The surface that this nanobody covers is mostly helical. It presents aromatic and aliphatic side chains, bordered by charged residues and by glutamines in adjoining loops. It belongs to a phage tail assembly protein from Burkholderiales, and the sequence used may be a single domain of that protein.

Target sequence: MAIKKGNAPKTIPAKLTIKGQGETNALNLTYRNLKSTEFKDFVESLQGKKDPFYPSVAVHIVAEWDTDYSLSIEGMQELEDERPGTLRAIIEGFHKSRQFALEKN

Starting nanobody (VHH): QVQLVESGGGLVQSGDSLRLSCTASGRTSSLLTMGWYRQAPGKRRELVADIFKNFYKDYADSVKGRFTISRDNTKDTVYLQMNSLKPEDTAVYYCNAFDSDTGEHYWGKGTQVTVSS

Co-folded model of the target and the binder:
């Protein structure tokens, strides 16, 4: 599909591998494919706010996922409490999933 | 390409303080997160602290209240102030940076911190 103005995918499916606590777990999710400026503006809007930072970012960028935690501040907090580092991995995956890569061949 | 150089490690006694520094060079404008990881012999590398841009800080439970991370974006430098050091803090401390444009993590070579009882 040729690159044209406005035809970037609106969502990006991703599979994250979460390692910790002696386990390896898959997390399947769908990211909202925010414009670079939209993500930057959102993060800046959190500066000085009382809401928890990583949960707020995660709720904003995740459209759906295959876990039974709610897509809410509370669900993200519960997930992170049980599996520390998971929200950081989700946010890093967001950036990695949006990168353009040239195909090998 | 981003290069990270740590400094400030050393041998100290239990209860002492140390301040680690890590300076980034190269294409640093899109470094979203900078932070510190540590690895003790026979253990996995673990997050100690990171700082998102210059305002949101996160710490491992084992260091909360004792360690403070800070970041000076004008110098592309992150600091780790380590107070009330314990023998359990003995490890190689690695600087890490995450570049949001490339999606890559960059690592320093590490600096040894040894805390004797």
């Amino acid at each position: 599909m040729a690159i044209k103005k406005g035809n970037a995918p609106k969502t990006i499916p991703a599979k994250l591998t979460i390692k910790g606590q002696g386990e390896t777990n898959a997390l399947n999710l769908t990211y909202r494919n925010l414009k670079s400026t939209e993500f930057k503006d959102f993060v800046e809007s959190l500066q000085g706010k009382k809401d928890p930072f990583y949960p707020s970012v995660a709720v904003h960028i995740v459209a759906e996922w295959d876990t039974d935690y709610s897509l809410s501040i509370e669900g993200m907090q519960e997930l992170e409490d049980e599996r520390p580092g998971t929200l950081r991995a989700i946010i890093e995956g967001f950036h990695k999933s949006r990168q353009f890569a040239l195909e090998k061949n | 390409q981003v290069q990270l150089v740590e400094s400030g490690g050393g041998l100290v006694q239990s209860g002492d303080s140390l301040r680690l520094s890590c300076t980034a060079s190269g294409r640093t404008s899109s470094l979203l997160t900078m932070g510190w990881y540590r690895q003790a012999p026979g253990k996995r590398r673990e997050l100690v602290a990171d700082i998102f841009k210059n305002f949101y800080k996160d710490y491992a439970d084992s260091v909360k209240g004792r360690f403070t991370i800070s970041r000076d974006n004008t110098k592309d430098t992150v600091y780790l102030q380590m107070n009330s050091l314990k023998p359990e803090d003995t490890a190689v401390y690695y600087c890490n940076a995450f570049d949001s444009d490339t999606g890559e993590h960059y690592w320093g070579k590490g600096t040894q911190v040894t805390v004797s009882s």

All structures and outcomes here are computed predictions, untested by experiment. Residues are numbered sequentially along each chain, without an antibody numbering scheme.

At the start, the binder's CDR2 lies over target Val43, Gln47, Phe53 and Tyr54 and forms salt bridges to target Arg88. Its CDR3 meets target Glu92, His95 and Gln99. Each trial mutates the baseline, meaning the best design so far, and is compared with it.

## Trial 1: positions 55 and 102

Histidine in place of binder Phe55, with asparagine in place of Thr102, likely disfavors complex formation. Phe55 in CDR2 rests against target Gln47 and Phe53, while Thr102 in CDR3 has a backbone hydrogen bond to target Gln99. The variant cannot be placed reliably, so its contacts are unknown. A smaller, more polar ring may cover Phe53 less well.

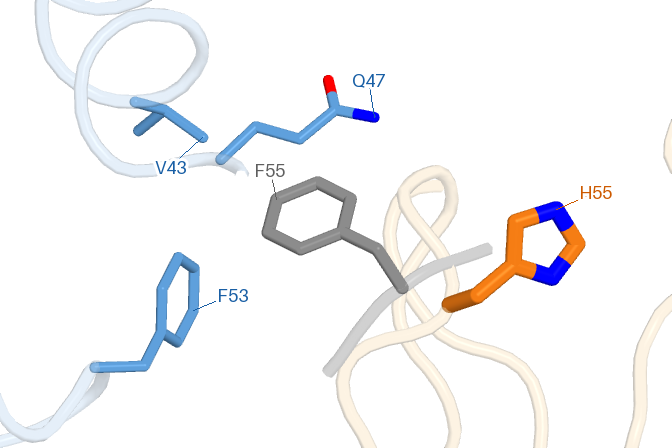
His55 (orange) and the original Phe55 (gray) near target Val43, Gln47 and Phe53 (blue), with the variant laid onto the baseline pose. Dashes in these pictures mark polar contacts in a single prediction; the text goes by what most predictions agree on, which may be fewer bonds.

## Trial 2: positions 55 and 103

Tyrosine in place of binder Phe55 and glutamine in place of Gly103 are predicted to reduce affinity. Tyrosine adds a hydroxyl to the ring that meets target Phe53. Glutamine adds a long side chain where CDR3 only grazes target Lys96 and Gln99. No dependable pose emerges, and either addition could be hard to accommodate.

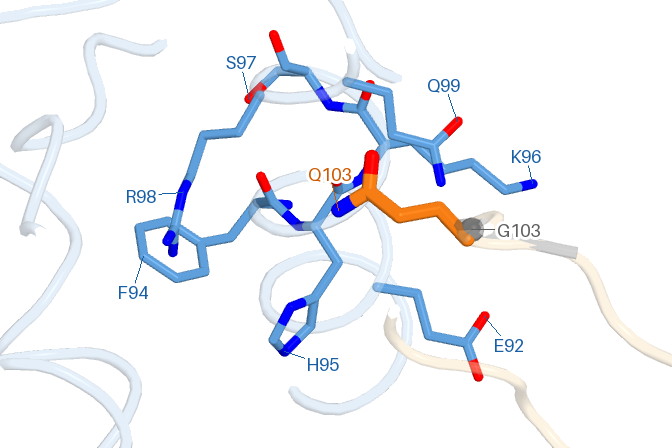
Glutamine in place of Gly103, overlaid on the baseline pose near target His95, Lys96 and Gln99.

## Trial 3: positions 55 and 56

With isoleucine in place of binder Phe55 and serine in place of Tyr56, the predicted hold on the target loosens. Both original rings contact target Phe53, and Tyr56 also meets target Tyr54. The new arrangement is uncertain, but removing two neighboring rings plausibly strips much of the cover from this aromatic patch.

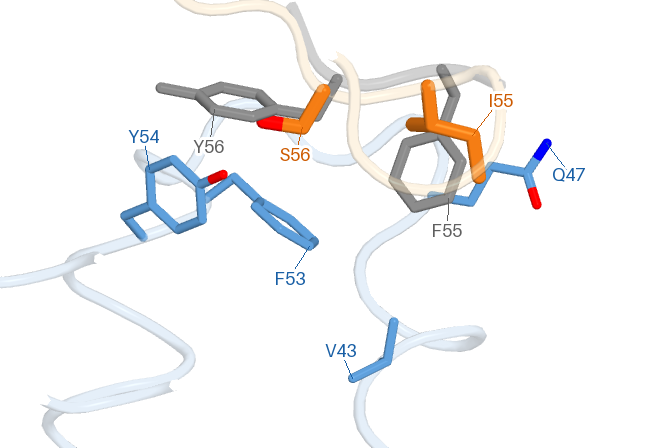
Ile55 and Ser56, superimposed on the baseline pose beside target Gln47, Phe53 and Tyr54.

## Trial 4: positions 56 and 100

With isoleucine in place of Tyr56 and alanine in place of Ser100, the binder likely ranks below the baseline. Isoleucine offers no flat face to target Phe53 and Tyr54, and alanine trims the CDR3 residue lying against target His95. Either could cost contact, though the pose is too uncertain to tell.

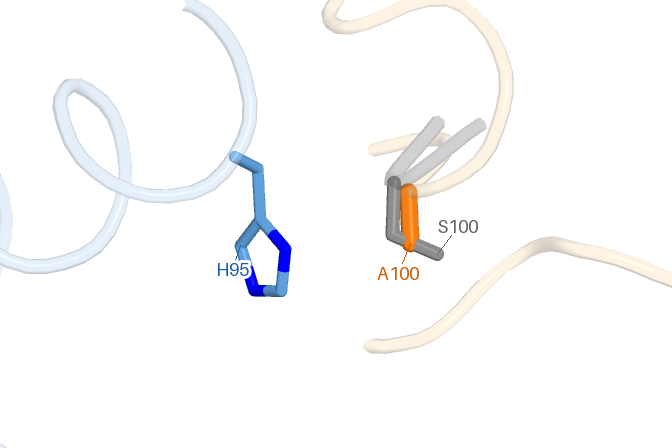
Alanine in place of Ser100, beside target His95.

## Trial 5: positions 53 and 105

With leucine in place of binder Lys53 and lysine in place of His105, the target is predicted to be engaged about as well as by the baseline. Lys53 in CDR2 skims target Val43 and Glu44, and leucine skims only Val43. In CDR3, a salt bridge from Lys105 replaces the histidine's hydrogen bond and packing with target Glu92. This looks like an even exchange, and neither mutation is kept.

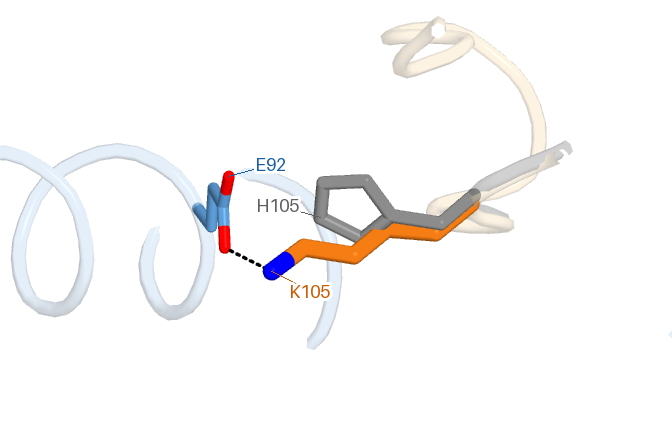
Lysine in place of His105, beside target Glu92.

## Trial 6: positions 55 and 102

Tyrosine in place of binder Phe55, now with leucine in place of Thr102, likely disfavors complex formation. No trustworthy pose results. Thr102 bonds to target Gln99 through its backbone, which leucine could also do in principle. Tyr55 has now lost ground with two different partners, hinting that its hydroxyl is unwelcome near target Gln47 and Phe53.

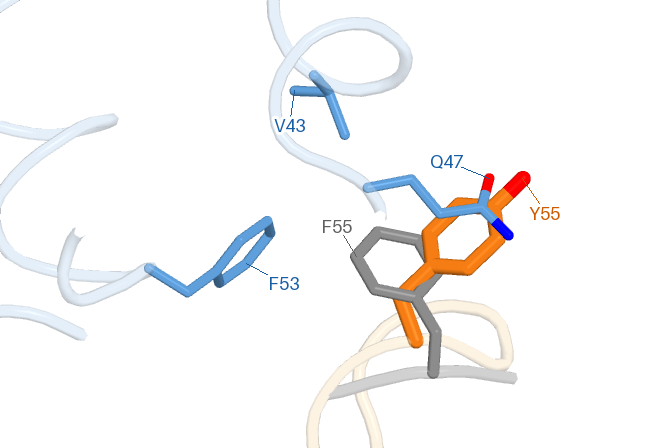
Tyrosine in place of Phe55, laid onto the baseline pose near target Val43, Gln47 and Phe53.

## Trial 7: positions 52 and 100

Leucine in place of binder Phe52 and tyrosine in place of Ser100 are expected to lower affinity. Phe52 in CDR2 spans target Val43, Phe53 and Tyr54, a reach that leucine may lack. Tyrosine brings a large ring to the spot where serine fits against target His95. The variant's contacts remain unresolved.

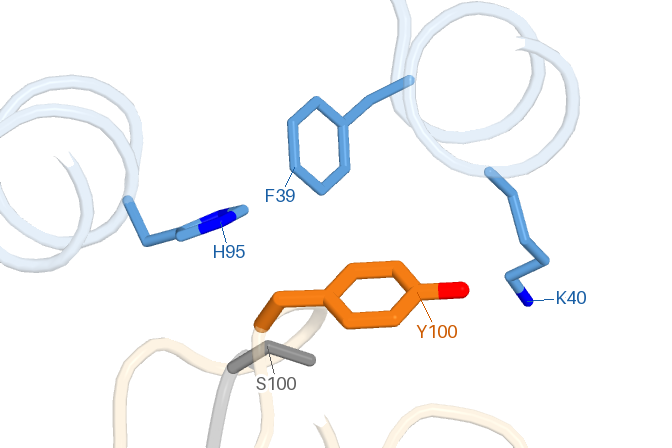
Tyrosine in place of Ser100, near target Phe39, Lys40 and His95.

## Trial 8: positions 101 and 102

With histidine in place of binder Asp101 and tryptophan in place of Thr102, the modelled grip on the target weakens. Both original residues bond to target Gln99 through the backbone, so their contacts do not readily explain the loss. Two bulky rings might reshape CDR3, but there is no reliable pose to show it.

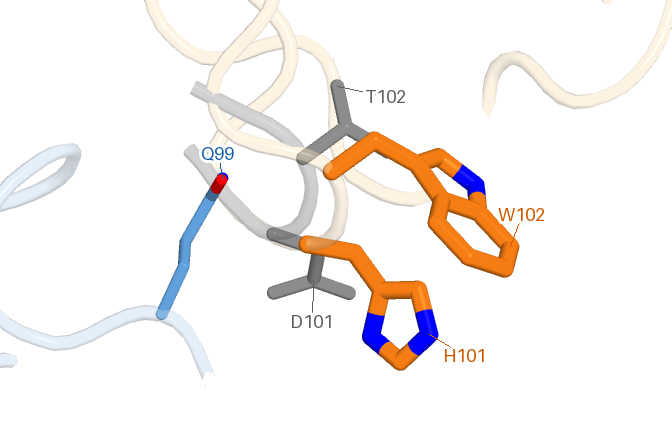
His101 and Trp102, overlaid on the baseline pose near target Gln99.

## Trial 9: positions 50 and 103

With asparagine in place of Asp50 and leucine in place of Gly103, the binder likely falls below the baseline. Asparagine lacks the charge behind the salt bridge from CDR2 to target Arg88, and leucine adds bulk near target Lys96 and Gln99. The binding mode is unclear, and the two effects cannot be separated.

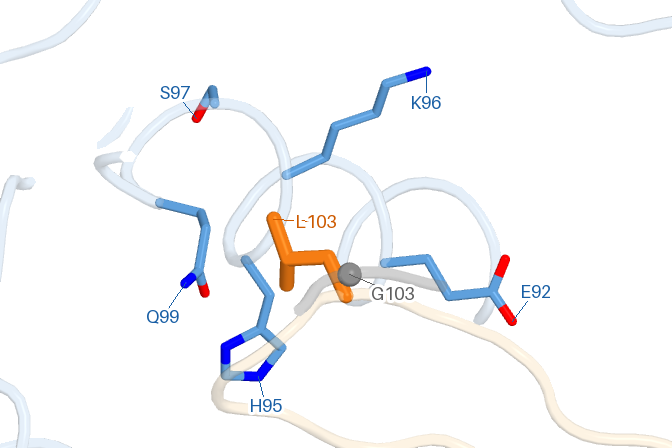
Leucine in place of Gly103, near target His95, Lys96 and Gln99.

## Trial 10: positions 32 and 52

With methionine in place of binder Leu32 and histidine in place of Phe52, predicted engagement of the target is worse than for the baseline. Leu32 in CDR1 leans on target His95, and methionine is more flexible. Histidine brings polarity to the contact with target Val43, Phe53 and Tyr54. The variant has no clear placement, but both replacements of Phe52 are consistent with a preference for a large nonpolar ring.

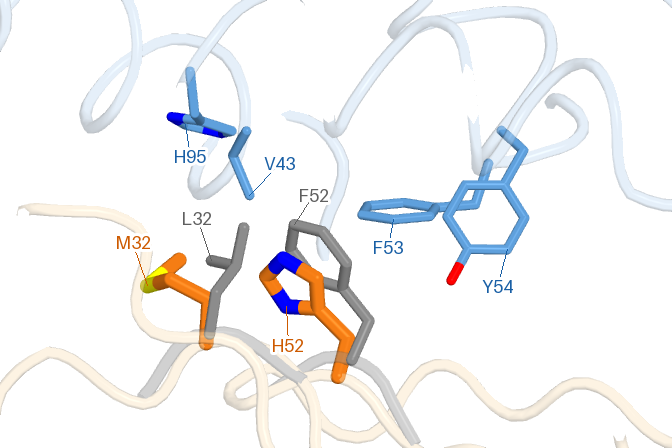
Met32 and His52, laid onto the baseline pose with target Val43, Phe53, Tyr54 and His95.

## Trial 11: positions 55 and 56

Tryptophan in place of binder Phe55, with valine in place of Tyr56, likely works against complex formation. One side chain over target Phe53 grows while its neighbor shrinks, and the pose becomes uncertain. The larger ring may fit poorly beside target Gln47, or valine may leave target Tyr54 uncovered.

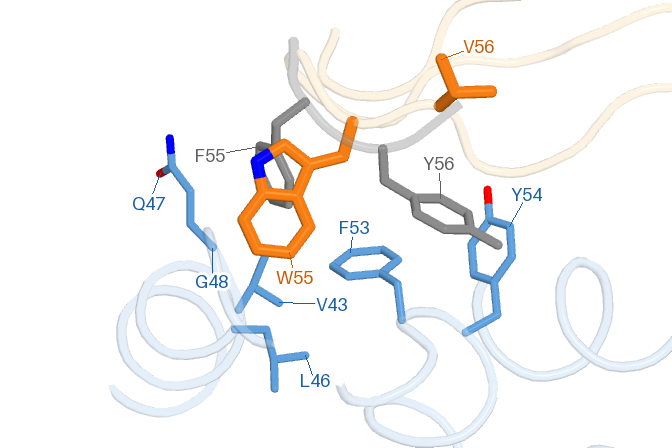
Trp55 and Val56, superimposed on the baseline pose near target Val43, Gln47, Phe53 and Tyr54.

## Trial 12: positions 50 and 56

Glutamine in place of both binder Asp50 and Tyr56 is predicted to reduce affinity. The pair removes a charge facing target Arg88 and a ring lying on target Phe53 and Tyr54. No credible pose shows what replaces them, although every variant lacking Tyr56 so far has ranked lower.

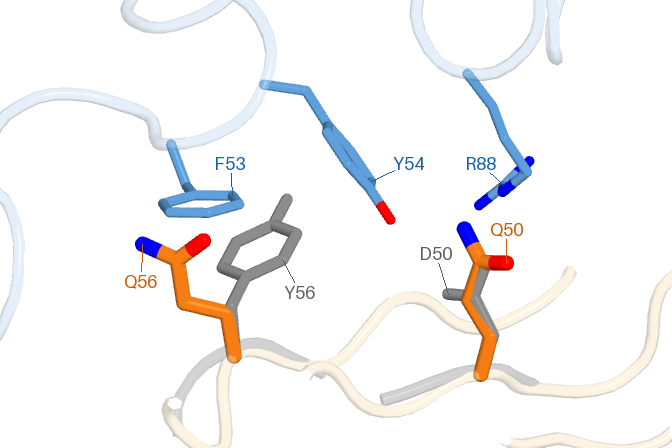
Gln50 and Gln56, overlaid on the baseline pose near target Phe53, Tyr54 and Arg88.

## Trial 13: positions 50 and 53

With glutamine in place of binder Asp50 and tyrosine in place of Lys53, the predicted hold on the target tightens. Gln50 gives up the salt bridge to target Arg88 and hydrogen bonds to target Tyr54, and binder Asp58 makes the same switch. Tyr53 settles against target Val43, which lysine only brushed. Binder Phe55 gains contact with Val43 and Glu44, while Phe52 loses Val43.

Broader aromatic packing and the new hydrogen bonds appear to outweigh the two salt bridges. Gln50 is evidently tolerated here, which casts suspicion on Gln56 in trial 12. Both mutations enter the baseline.

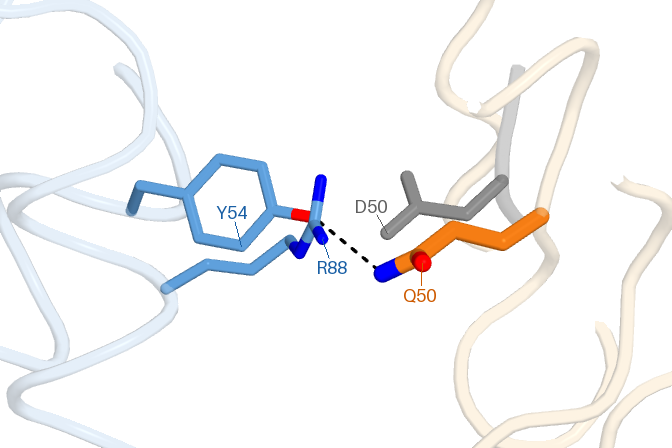
Glutamine in place of Asp50, with target Tyr54 and Arg88.

## Trial 14: positions 58 and 103

With methionine in place of Asp58 and isoleucine in place of Gly103, the binder likely ranks far below the new baseline. Methionine cannot reproduce the aspartate's hydrogen bond to target Tyr54. Gly103 now has a backbone hydrogen bond to target Gln99, which a branched side chain might disturb. The variant cannot be positioned with confidence.

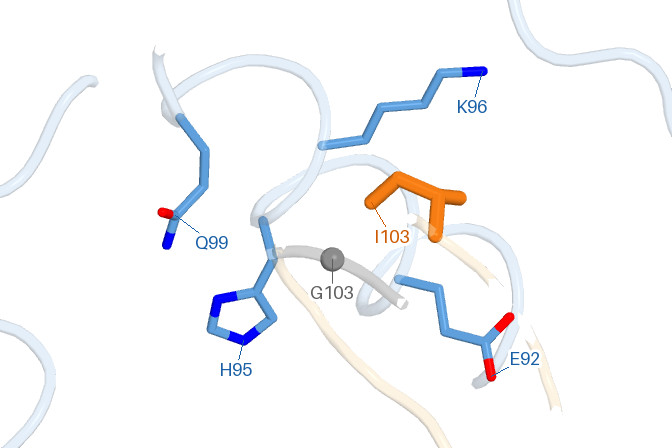
Isoleucine in place of Gly103, near target Glu92, His95, Lys96 and Gln99.

## Trial 15: positions 52 and 58

With isoleucine in place of binder Phe52 and proline in place of Asp58, the target is predicted to be engaged far worse than by the baseline. Both original residues contact target Tyr54, and Phe52 also meets target Phe53. The new contacts are unknown, but the pair removes a ring and a hydrogen bond acceptor, and proline may strain the backbone.

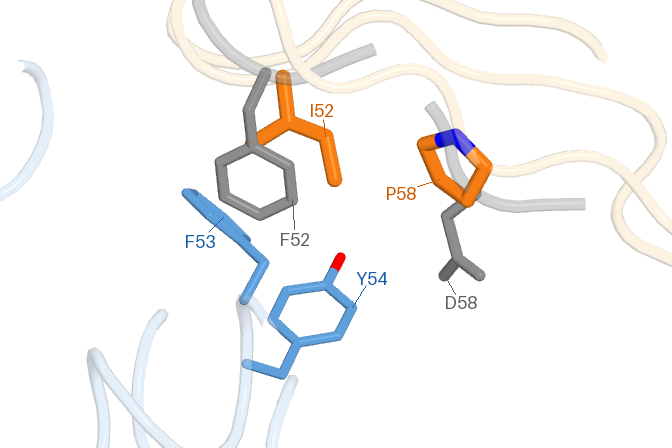
Ile52 and Pro58, beside target Phe53 and Tyr54.

## Trial 16: positions 100 and 103

Threonine in place of binder Ser100, with alanine in place of Gly103, likely favors complex formation by a wide margin. Thr100 stays against target His95, though without serine's backbone hydrogen bond to it. Ala103 nestles among target His95, Lys96 and Gln99, and its backbone bonds to Lys96 instead of Gln99. Elsewhere, binder Asp101 gains a backbone bond to Gln99, Leu32 reaches target Phe39, and Tyr53 reaches target Glu44.

Each mutation adds just one methyl group, which may fill space or steady the loop without crowding it. Their shares of the gain cannot be separated, and both are carried forward.

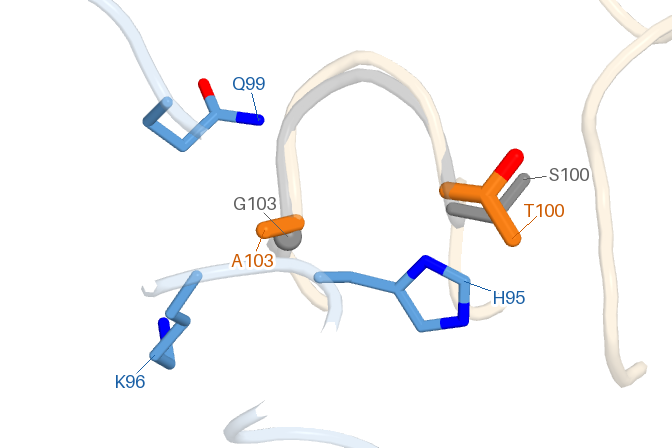
Thr100 and Ala103, with target His95, Lys96 and Gln99.

## Trial 17: positions 53 and 102

Tryptophan in place of binder Tyr53 and proline in place of Thr102 are predicted to reduce affinity sharply. Tyr53 now lies along target Lys40, Val43 and Glu44, where a double ring may be too large. Thr102 makes only glancing contact with target Gln99, but proline could distort the loop around it. No convincing pose distinguishes these explanations.

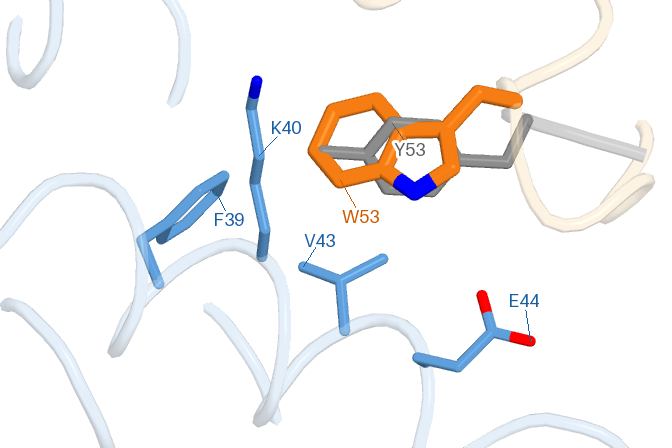
Tryptophan in place of Tyr53, near target Phe39, Lys40, Val43 and Glu44.

## Trial 18: positions 32 and 103

With tyrosine in place of both binder Leu32 and Ala103, the computed hold on the target loosens greatly. Leu32 contacts target Phe39, and Ala103 sits close against target His95, Lys96 and Gln99. The pose is unresolved, but crowding is plausible, since glutamine, leucine and isoleucine at 103 also accompanied losses.

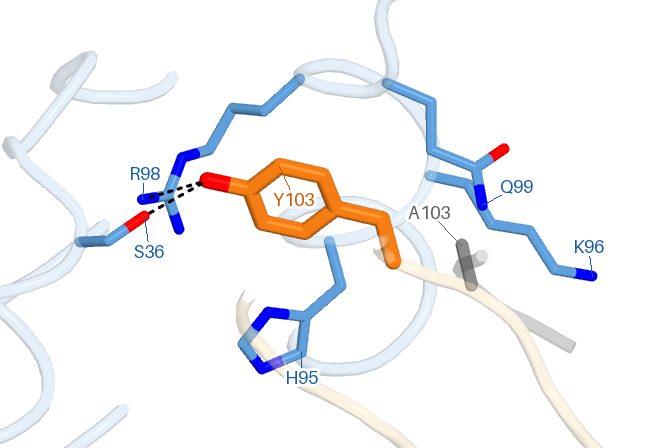
Tyrosine in place of Ala103, near target His95, Lys96, Arg98 and Gln99.

## Trial 19: positions 56 and 58

With leucine in place of Tyr56 and asparagine in place of Asp58, the binder likely ranks far below the baseline. Leucine removes the ring against target Phe53 and Tyr54. Asparagine keeps the aspartate's shape but, being neutral, may accept a weaker hydrogen bond from Tyr54. Neither idea can be checked without a dependable pose.

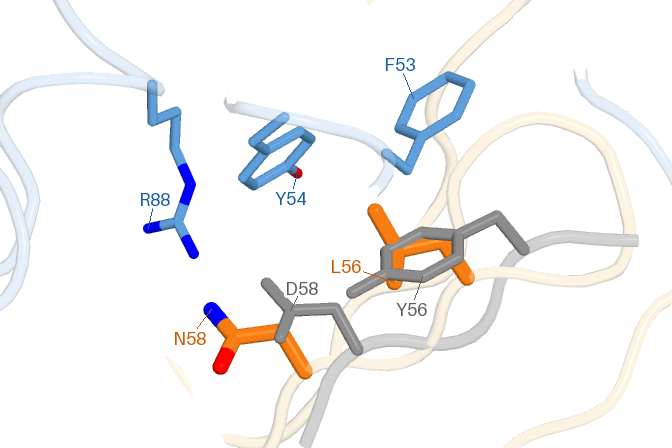
Leu56 and Asn58, near target Phe53, Tyr54 and Arg88.

## What the target asks of a binder

The best design is that of trial 16, carrying Gln50, Tyr53, Thr100 and Ala103. It is predicted to bind far better than the starting nanobody, with an interface modelled at moderate confidence.

Final sequence: QVQLVESGGGLVQSGDSLRLSCTASGRTSSLLTMGWYRQAPGKRRELVAQIFYNFYKDYADSVKGRFTISRDNTKDTVYLQMNSLKPEDTAVYYCNAFDTDTAEHYWGKGTQVTVSS

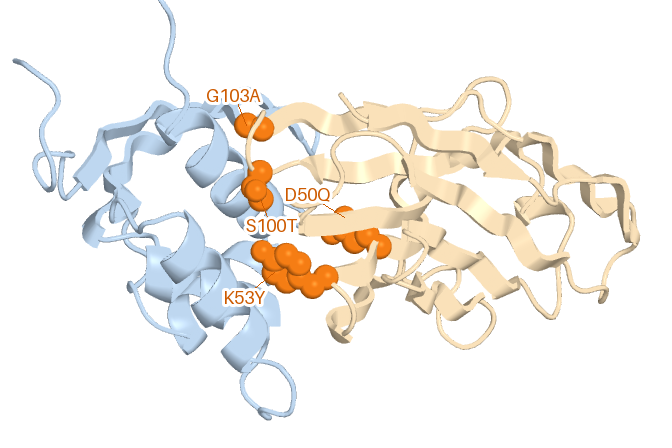
The whole final complex, with the target pale blue, the binder pale orange and the side chains that differ from the start as orange spheres.

Because every trial changes two residues, preferences at single positions are inferences. In CDR2, the predictions favor an aromatic cluster: binder Phe52 and Tyr56 over target Phe53 and Tyr54, with Tyr53 and Phe55 along the helix bearing target Val43 and Glu44. Binder Gln50 and Asp58 supply hydrogen bonds to target Tyr54. Salt bridges to target Arg88 appear dispensable, and that residue ends up hydrogen bonded to framework Tyr37.

In CDR3, the predictions favor compact residues, threonine at 100 and alanine at 103, against target His95, Lys96 and Gln99, with backbone hydrogen bonds to the last two. Binder Phe98 covers target Glu92 and His95. Position 105 suits a polar partner for Glu92, either histidine or apparently lysine, and Leu32 in CDR1 gives a nonpolar contact to target Phe39.

The predictions argue against replacing the rings at 52, 55 and 56, even with other rings at 52 or 55, and against giving up Asp58. They also disfavor tryptophan at 53, proline at 102, and bulky side chains at 100 or 103.